# Redesigning an antibody Fv against a HIRAN domain-containing protein

The target was a HIRAN domain-containing protein from uncultured Abiotrophia sp.

Target sequence, possibly a single domain: MNSLQALPDRGLVNLLNQRGKTGDNLPLPFEQEIFLLEVQIAGTSHIDYIELTLTHMQVGDRLICRREPDNYHDEWAIRFYTLDGEPIGYIPKKQNQILARLMDAGKEIYGRYQSQEKRGDWLKVMVKVYMRD

Starting Fv, numbered sequentially along each chain: VH: EVQLQESGPSLVKPSQTLSLTCSVTGDSITSDYWSWIRKFPGNKLEYMGYIGYSGKTNYHPSLKSRISITRDTSKNQHYLQLSSVTTEDTATYYCANLRNGYWGEGTLVTVSA VL: DIVLTQSPATLSVTPGDSVSLSCRASQSMQIPIHWYQQKSHESPRLLIKYDNQLMSGIPSRFSGSGSGTDFTLSINSVETEDFGMYFCQQQVVKPVTFGGGTKLEIK

Backbone model:
């Protein structure tokens, strides 16, 4: 899993460049999303369950991020859900604290499904993480 | 295309177990999750629970001690059992697939001595 | 549990009126709300999924909006077939919950 090599630079850089050129009165990016990073879902879920749940997903479909501050193992835990409420795993622990702090400060953080690939008895699921300004 | 149909007795006596069947056509019950919801007199909807892809269940906490949702994949049916019923369990019972918004026609179950 | 509180409990209107039905969540939500219609002797019909996505076959006079704790179903120019019960629903935070409903009735 590429926790620190997930570079959110393109979405954030584009937004910063636009703000620099036109100030803060852009038609809200607000209607636009800021790409932060791409993650591989860290699983505590059943592989077969996740694979079936994701059968209906298409690239770019929105995923919900929810904080689990009461998670016994990780106070910074952030869980992914489908829009229908099916849990599908977590933002990896090494990548979650900054995102959790943004969410706790009121920022809307969410995912968009990218791909899945079964690797033997293991499922690789990639999700791009965004913030709505 | 997907159709759900509830069946079972319309009258159950207090302290007995209410048992209902949901028959599903047009899709396999192993490809989604399937829920039971009931509507009380006065139009209040209560979610009861679901059976999911792997056969695992999730129940409303207020019902957890009395509810059982099971399935028979060869018949493409899932079942509701609610034990120790009282007159407060009188309701119209629906089976549903909440992902797509598919609901059965509903069946009125009256709990009466 | 997430409690969804709908208001008003009953809304009496004349066909042609435009109306808004309120659904308030007991905690701030970054999760979607769904809207159902149920007419007498019918099963619930899903109108709007994911806050504002109109289901196929549902008239464009229906729309959904809101975020956080406050969500609204709007009906632009109510028609006679629109009378009945309306429920909001969420399904991400378990258990799944429904609002108490709003009855839309003819004045």
């Amino acid at each position: 899993m590429n926790s620190l090599q997930a570079l959110p630079d393109r979405g954030l850089v584009n937004l910063l460049n636009q703000r620099g050129k036109t100030g803060d009165n852009l038609p809200l990016p607000f209607e636009q999303e800021i790409f932060l990073l791409e993650v591989q879902i860290a699983g505590t879920s059943h592989i077969d369950y996740i694979e079936l749940t994701l059968t209906h997903m298409q690239v770019g479909d929105r995923l919900i991020c929810r904080r689990e501050p009461d998670n016994y193992h990780d106070e910074w835990a952030i869980r992914f859900y489908t829009l229908d409420g099916e849990p599908i795993g977590y933002i990896p622990k090494k990548q979650n604290q900054i995102l959790a702090r943004l969410m706790d400060a009121g920022k809307e953080i969410y995912g968009r499904y990218q791909s899945q690939e079964k690797r033997g008895d293991w499922l690789k699921v990639m999700v791009k993480v965004y913030m709505r300004d | 295309e997907v159709q759900l149909q509830e069946s079972g007795p319309s009258l159950v006596k207090p302290s007995q177990t209410l048992s209902l069947t949901c028959s599903v056509t047009g899709d396999s019950i192993t490809s989604d999750y399937w829920s039971w919801i009931r509507k009380f007199p006065g139009n209040k909807l209560e979610y009861m629970g679901y059976i999911g892809y792997s056969g695992k269940t999730n129940y409303h906490p207020s019902l957890k001690s009395r509810i059982s949702i099971t399935r028979d994949t060869s018949k493409n049916q899932h079942y509701l059992q609610l034990s120790s019923v009282t007159t407060e369990d009188t309701a119209t019972y629906y089976c549903a697939n909440l992902r797509n918004g598919y609901w059965g026609e509903g069946t009125l179950v009256t709990v009466s001595a | 549990d997430i409690v969804l509180t709908q208001s008003p409990a009953t809304l009496s209107v004349t066909p042609g009126d435009s109306v808004s039905l309120s659904c308030r969540a007991s905690q701030s939500m970054q999760i979607p709300i769904h809207w159902y219609q149920q007419k007498s002797h019918e099963s619930p019909r899903l109108l709007i999924k994911y806050d504002n996505q109109l289901m196929s076959g549902i008239p464009s006079r229906f729309s959904g909006s809101g975020s956080g704790t406050d969500f609204t179903l709007s009906i632009n120019s109510v028609e006679t077939e629109d009378f009945g019960m309306y429920f909001c629903q969420q399904q991400v935070v378990k258990p799944v919950t429904f609002g108490g409903g709003t009855k839309l009735e003819i004045k």

All structures and binding changes described here were predicted by computer, not measured experimentally.

## Heavy-chain CDR-H3 and the light-chain loops

In round 1, heavy-chain R99F was predicted to be severely damaging. The arginine had rested against target D84, and with phenylalanine the complex could not be modelled reliably. A nonpolar ring was probably a poor substitute for a flexible, positive side chain beside an aspartate.

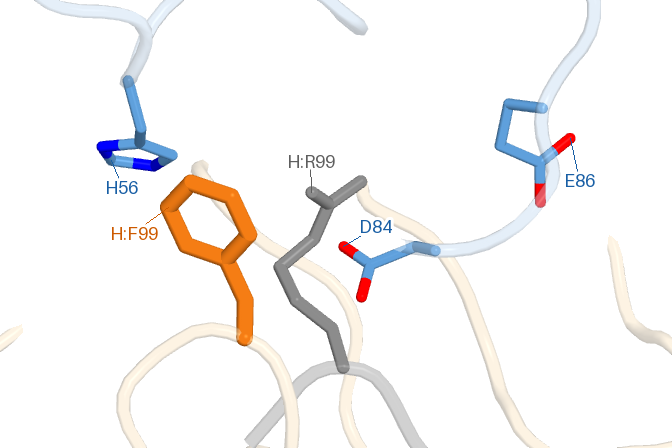
Heavy-chain R99F near target H56, D84 and E86, with the old side chain gray, the new one orange and target residues blue. In every panel, a dashed line is a polar contact in that particular model; a bond that most other predictions lack is treated as absent in the text.

Round 2 combined heavy-chain R99Y with light-chain Q30D, and predicted binding was much weaker. Again no dependable binding mode emerged. The first mutation put another ring in place of the arginine beside target D84, while the second made a neighbor of target E108 acidic. Either could have been responsible.

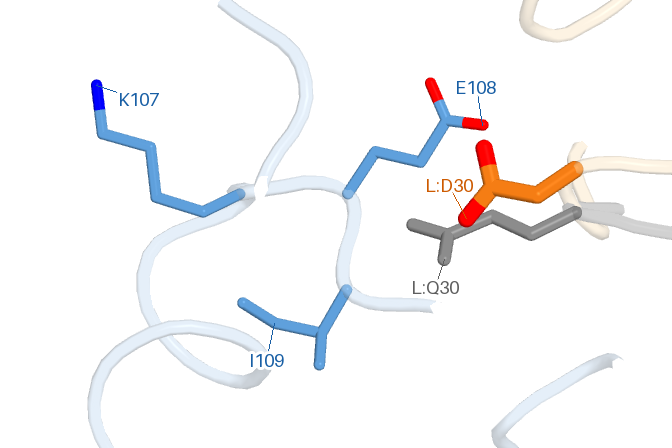
Light-chain Q30D beside target K107, E108 and I109.

Light-chain I31L/Y50I, in round 3, was also predicted to be highly damaging. Light-chain I31 had touched target I64, and light-chain Y50 had lain against target L83 and D84, hydrogen bonding to the latter. The variant's placement was too uncertain to show which mutation mattered, and the starting Fv remained the parent sequence.

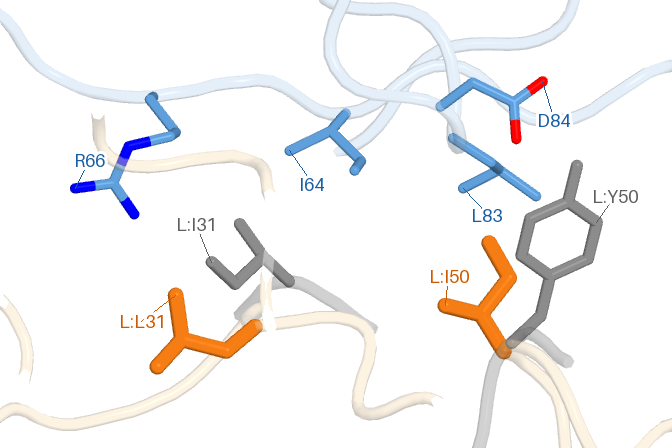
Light-chain I31L/Y50I, superimposed on the parent's pose, with target I64, R66, L83 and D84.

## Around target E86 and R62

Round 4 introduced heavy-chain Y33K and light-chain N52S, which together gave stronger predicted binding. The tyrosine had only leaned on target E86, whereas the lysine kept that contact and added a salt bridge. Light-chain position 52 had no consistent partner before or after, so the new charge pair was the likelier cause, although it was not tested alone.

Elsewhere, light-chain D51 formed a salt bridge with target R62, heavy-chain S54 met target Y49, and heavy-chain K56 lost its hydrogen bond to target H46. This variant became the parent sequence.

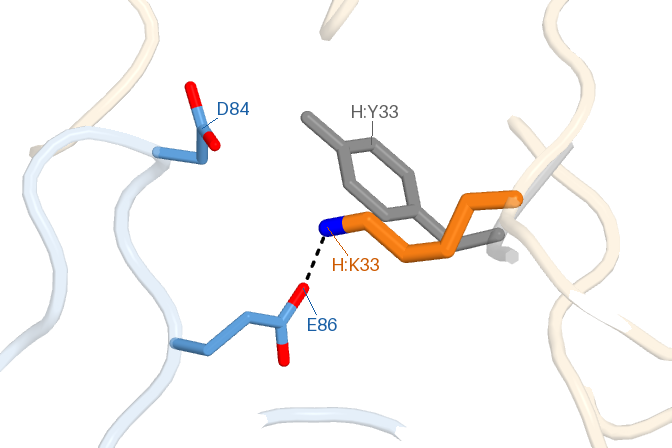
Heavy-chain Y33K with target D84 and E86.

With light-chain P32K/D51E in round 5, predicted binding became far weaker. The proline had contacted target I64 and L83. The lysine retained only L83 and brought its positive charge close to target R62, while the longer glutamate failed to keep the aspartate's salt bridge to that arginine. Trading attraction for repulsion plausibly outweighed the new contacts made by light-chain M29 and Q30.

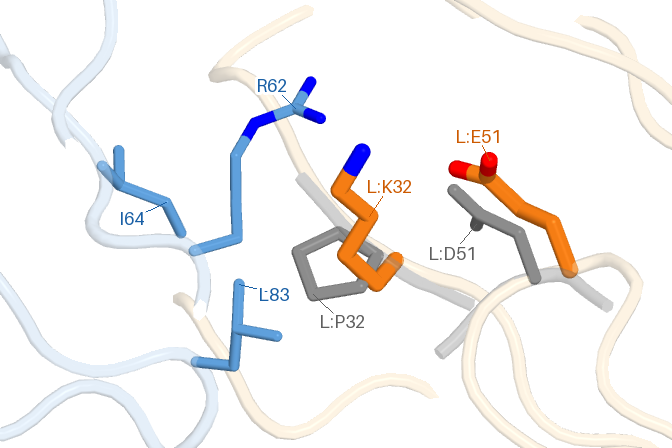
Light-chain P32K/D51E among target R62, I64 and L83.

## Light-chain position 50 and the target L83–D84 loop

Round 6 paired heavy-chain Y53F with light-chain Y50R and was predicted to be very damaging. The heavy-chain ring stayed on target L52 but exchanged target Y49 for T53. The light-chain arginine still touched target L83, yet did not replace the tyrosine's hydrogen bond to target D84, and the salt bridge from light-chain D51 to target R62 disappeared. Opposite charges evidently did not guarantee a pairing with the aspartate.

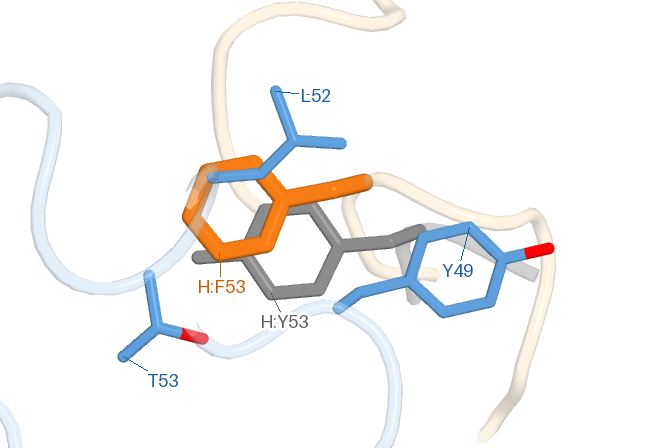
Heavy-chain Y53F against target Y49, L52 and T53.

Predicted binding was far weaker for heavy-chain D32S with light-chain Y50L in round 7, and the model found no convincing arrangement of the complex. Heavy-chain D32 had lacked a stable target contact. Suspicion therefore fell on the loss of the tyrosine at target L83 and D84, though an indirect effect of the serine remained possible.

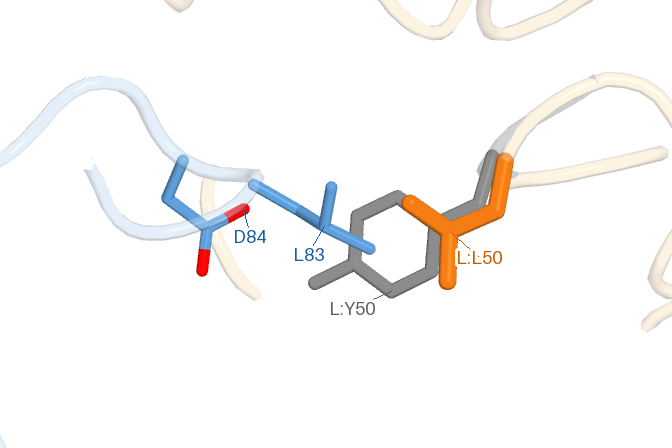
Light-chain Y50L, overlaid on the parent's pose, beside target L83 and D84.

Round 8 tested light-chain Y50K alone, and it was predicted to be severely damaging. The tyrosine's contacts with target L83 and D84 gave way to an unreliable model. As with arginine, a long positive side chain seemed unsuited to this site, perhaps because it bordered a hydrophobic leucine.

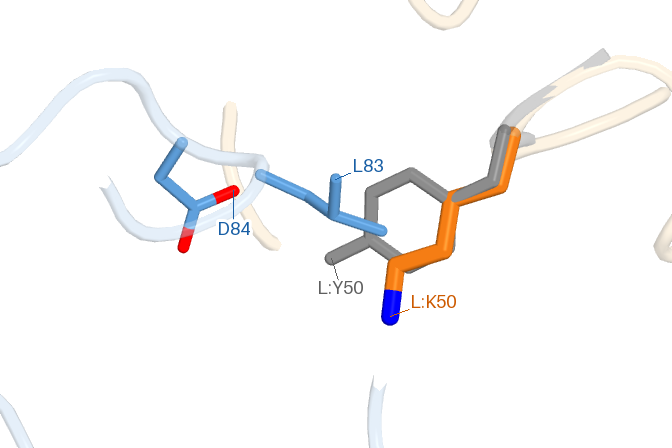
Light-chain Y50K with target L83 and D84.

## The CDR3 loops and their neighbors

Light-chain V92T was predicted to be tolerated in round 9, leaving binding about the same. Threonine, similar in shape to valine, kept the contact with target I64 and exchanged one with target G85 for a hydrogen bond to the backbone of target L83. Light-chain Q30 also bonded to the backbone of target I109, but heavy-chain R99 left target D84 and light-chain P32 left target I64. Gains and losses apparently balanced, and the mutation was not carried forward.

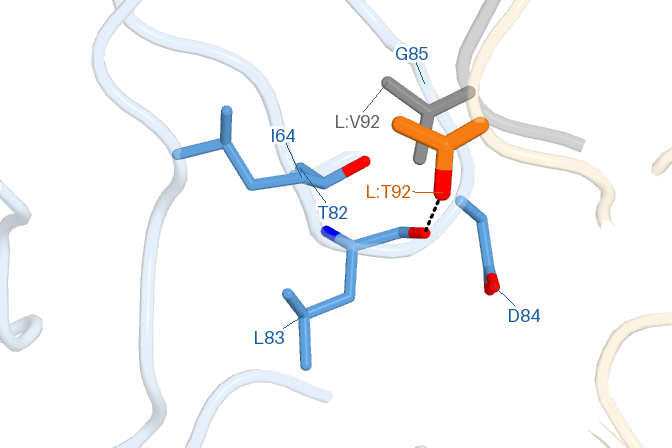
Light-chain V92T beside target I64 and T82 through G85.

In round 10, light-chain Y50F/V92I led to much weaker predicted binding. Phenylalanine stayed on target L83 but had no hydroxyl to offer target D84. The larger isoleucine retained target I64 and reached R66 and Y81 instead of G85. Light-chain Q91 also lost its hydrogen bond to target D84, and light-chain D51 its salt bridge to target R62. The added nonpolar contact apparently could not make up for these polar losses.

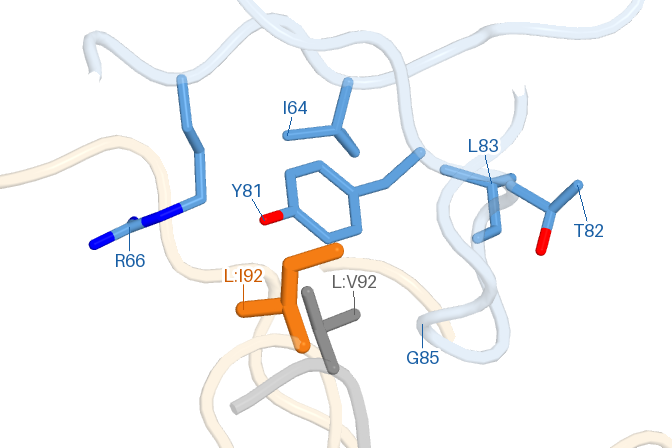
Light-chain V92I among target I64, R66, Y81, T82, L83 and G85.

Round 11, heavy-chain R99T with light-chain V93N, was predicted to be damaging. In this parent sequence, the arginine hydrogen bonded to target H56 and packed against both H56 and D84, whereas the short threonine merely grazed D84. Light-chain position 93 only brushed target R66 in either form, which suggested that losing the arginine's reach was the main cost.

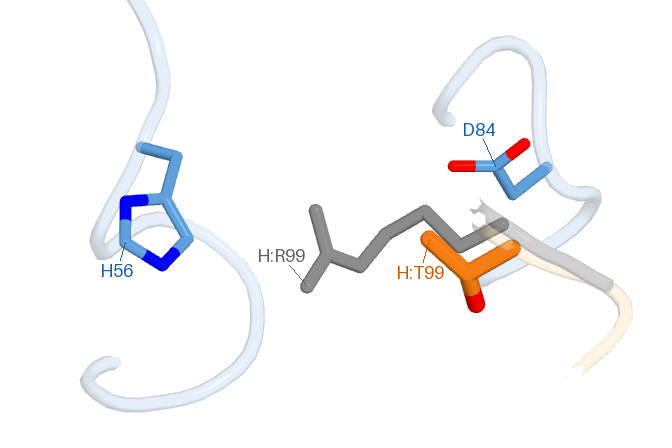
Heavy-chain R99T with target H56 and D84.

## Light-chain contacts with target I64 and L83

Round 12 brought light-chain P32V/Y50N, a pair predicted to be advantageous. Both new residues touched target L83, although the valine gave up the proline's contact with target I64 and the asparagine lacked the tyrosine's hydrogen bond to target D84. Light-chain Q30 now lay against target I64 and bonded to the backbone of target C65. Heavy-chain Y53 gained target T53, while light-chain V92 lost target I64 and G85.

The contacts at the mutated positions did not explain the gain. A compact residue at position 50 and the removal of proline may have let the loops settle differently, but neither mutation was isolated. The tyrosine's hydrogen bond was dispensable in this setting, so its loss alone was an incomplete explanation for the earlier results. The variant became the parent sequence.

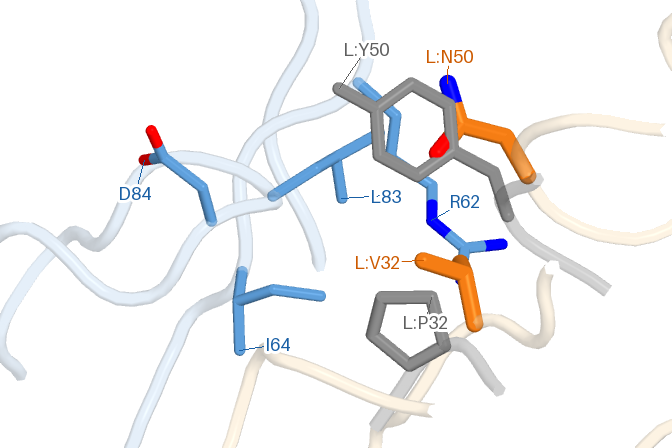
Light-chain P32V/Y50N with target R62, I64, L83 and D84.

## Heavy-chain CDR-H2

Predicted binding was stronger with heavy-chain G52H in round 13. Glycine had made no lasting contact, whereas histidine reached target E86 and hydrogen bonded to it. Light-chain V92 also regained target I64. The benefit belonged to this single mutation, probably because it gave the glutamate another polar partner alongside heavy-chain K33. It was retained in the parent sequence.

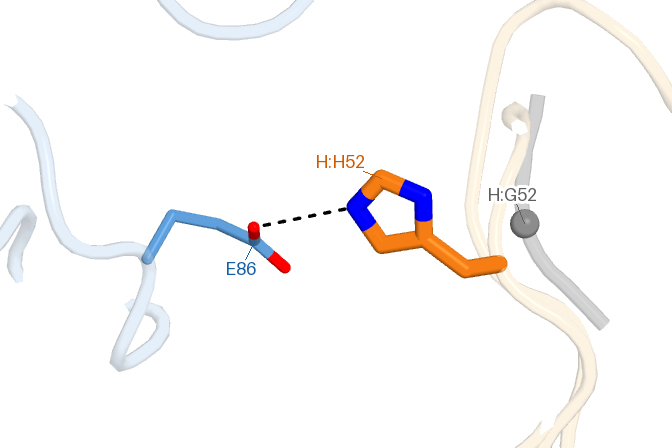
Heavy-chain G52H beside target E86.

Round 14 combined heavy-chain H52S with light-chain M29E and gave weaker predicted binding. Serine, presumably too short, lost the hydrogen bond to target E86. The methionine had packed against target R66, but glutamate made only glancing contact despite its complementary charge. Either loss could have contributed.

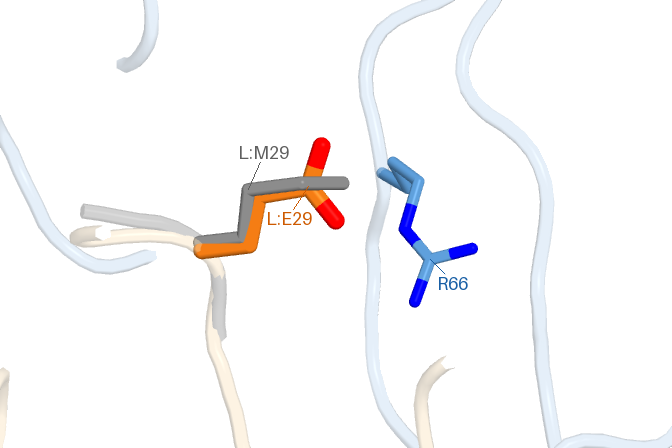
Light-chain M29E next to target R66.

Heavy-chain Y53K, in round 15, was predicted to be damaging. The tyrosine had covered target Y49, L52 and T53 and hydrogen bonded to T53. Lysine kept the first two contacts and formed a salt bridge with target E86, but lost T53 entirely. Another charge at an already partnered glutamate seemed to be worth less than the tyrosine's broad ring and hydroxyl.

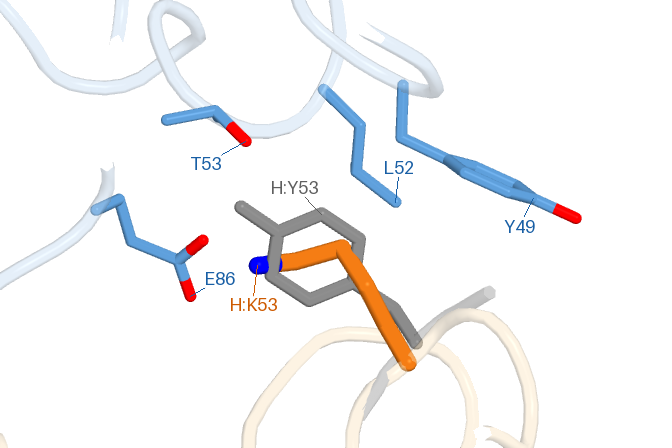
Heavy-chain Y53K with target Y49, L52, T53 and E86.

## What the target favored

The best design came from round 13 and carried heavy-chain Y33K/G52H and light-chain P32V/Y50N/N52S. Its interface was modelled with confidence, and its predicted binding was far stronger than that of the starting Fv.

Final Fv: VH: EVQLQESGPSLVKPSQTLSLTCSVTGDSITSDKWSWIRKFPGNKLEYMGYIHYSGKTNYHPSLKSRISITRDTSKNQHYLQLSSVTTEDTATYYCANLRNGYWGEGTLVTVSA VL: DIVLTQSPATLSVTPGDSVSLSCRASQSMQIVIHWYQQKSHESPRLLIKNDSQLMSGIPSRFSGSGSGTDFTLSINSVETEDFGMYFCQQQVVKPVTFGGGTKLEIK

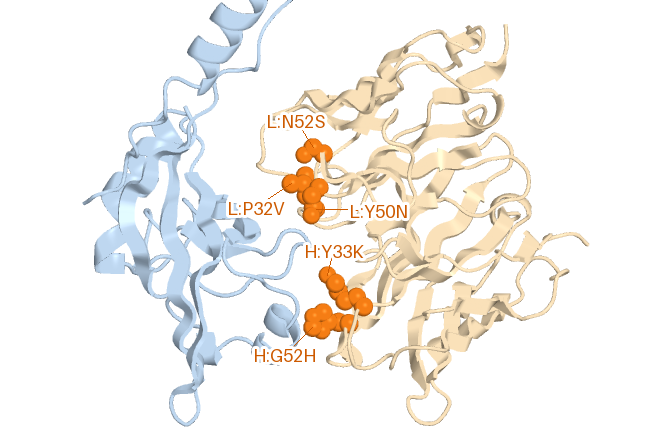
The final complex, with the target pale blue, the binder pale orange and side chains that differed from the start shown as orange spheres.

The predictions favored well-placed polar partners for the target's acidic D84–E86 loop. Heavy-chain K33 formed a salt bridge with target E86 and a hydrogen bond to the backbone of target D84, while heavy-chain H52 bonded to E86 and light-chain Q91 to D84. The long arginine at heavy-chain position 99 spanned target H56 and D84. Nearby, an aromatic ring with a hydroxyl suited heavy-chain position 53, against target Y49, L52 and T53.

On the light-chain side, the models favored compact, uncharged residues around target L83: valine at 32 together with asparagine at 50, and valine at 92, where threonine had also been tolerated. Light-chain Q30 supplied hydrogen bonds to target R62 and the I109 backbone, and light-chain M29 supplied packing against target R66.

The predictions argued against aromatic or short replacements for heavy-chain R99, positive charge at light-chain positions 32 and 50, and nonpolar replacements for light-chain Y50, although most of these were tested only alongside another mutation. They also discouraged sacrificing established packing, such as that of heavy-chain Y53, simply to add a complementary charge.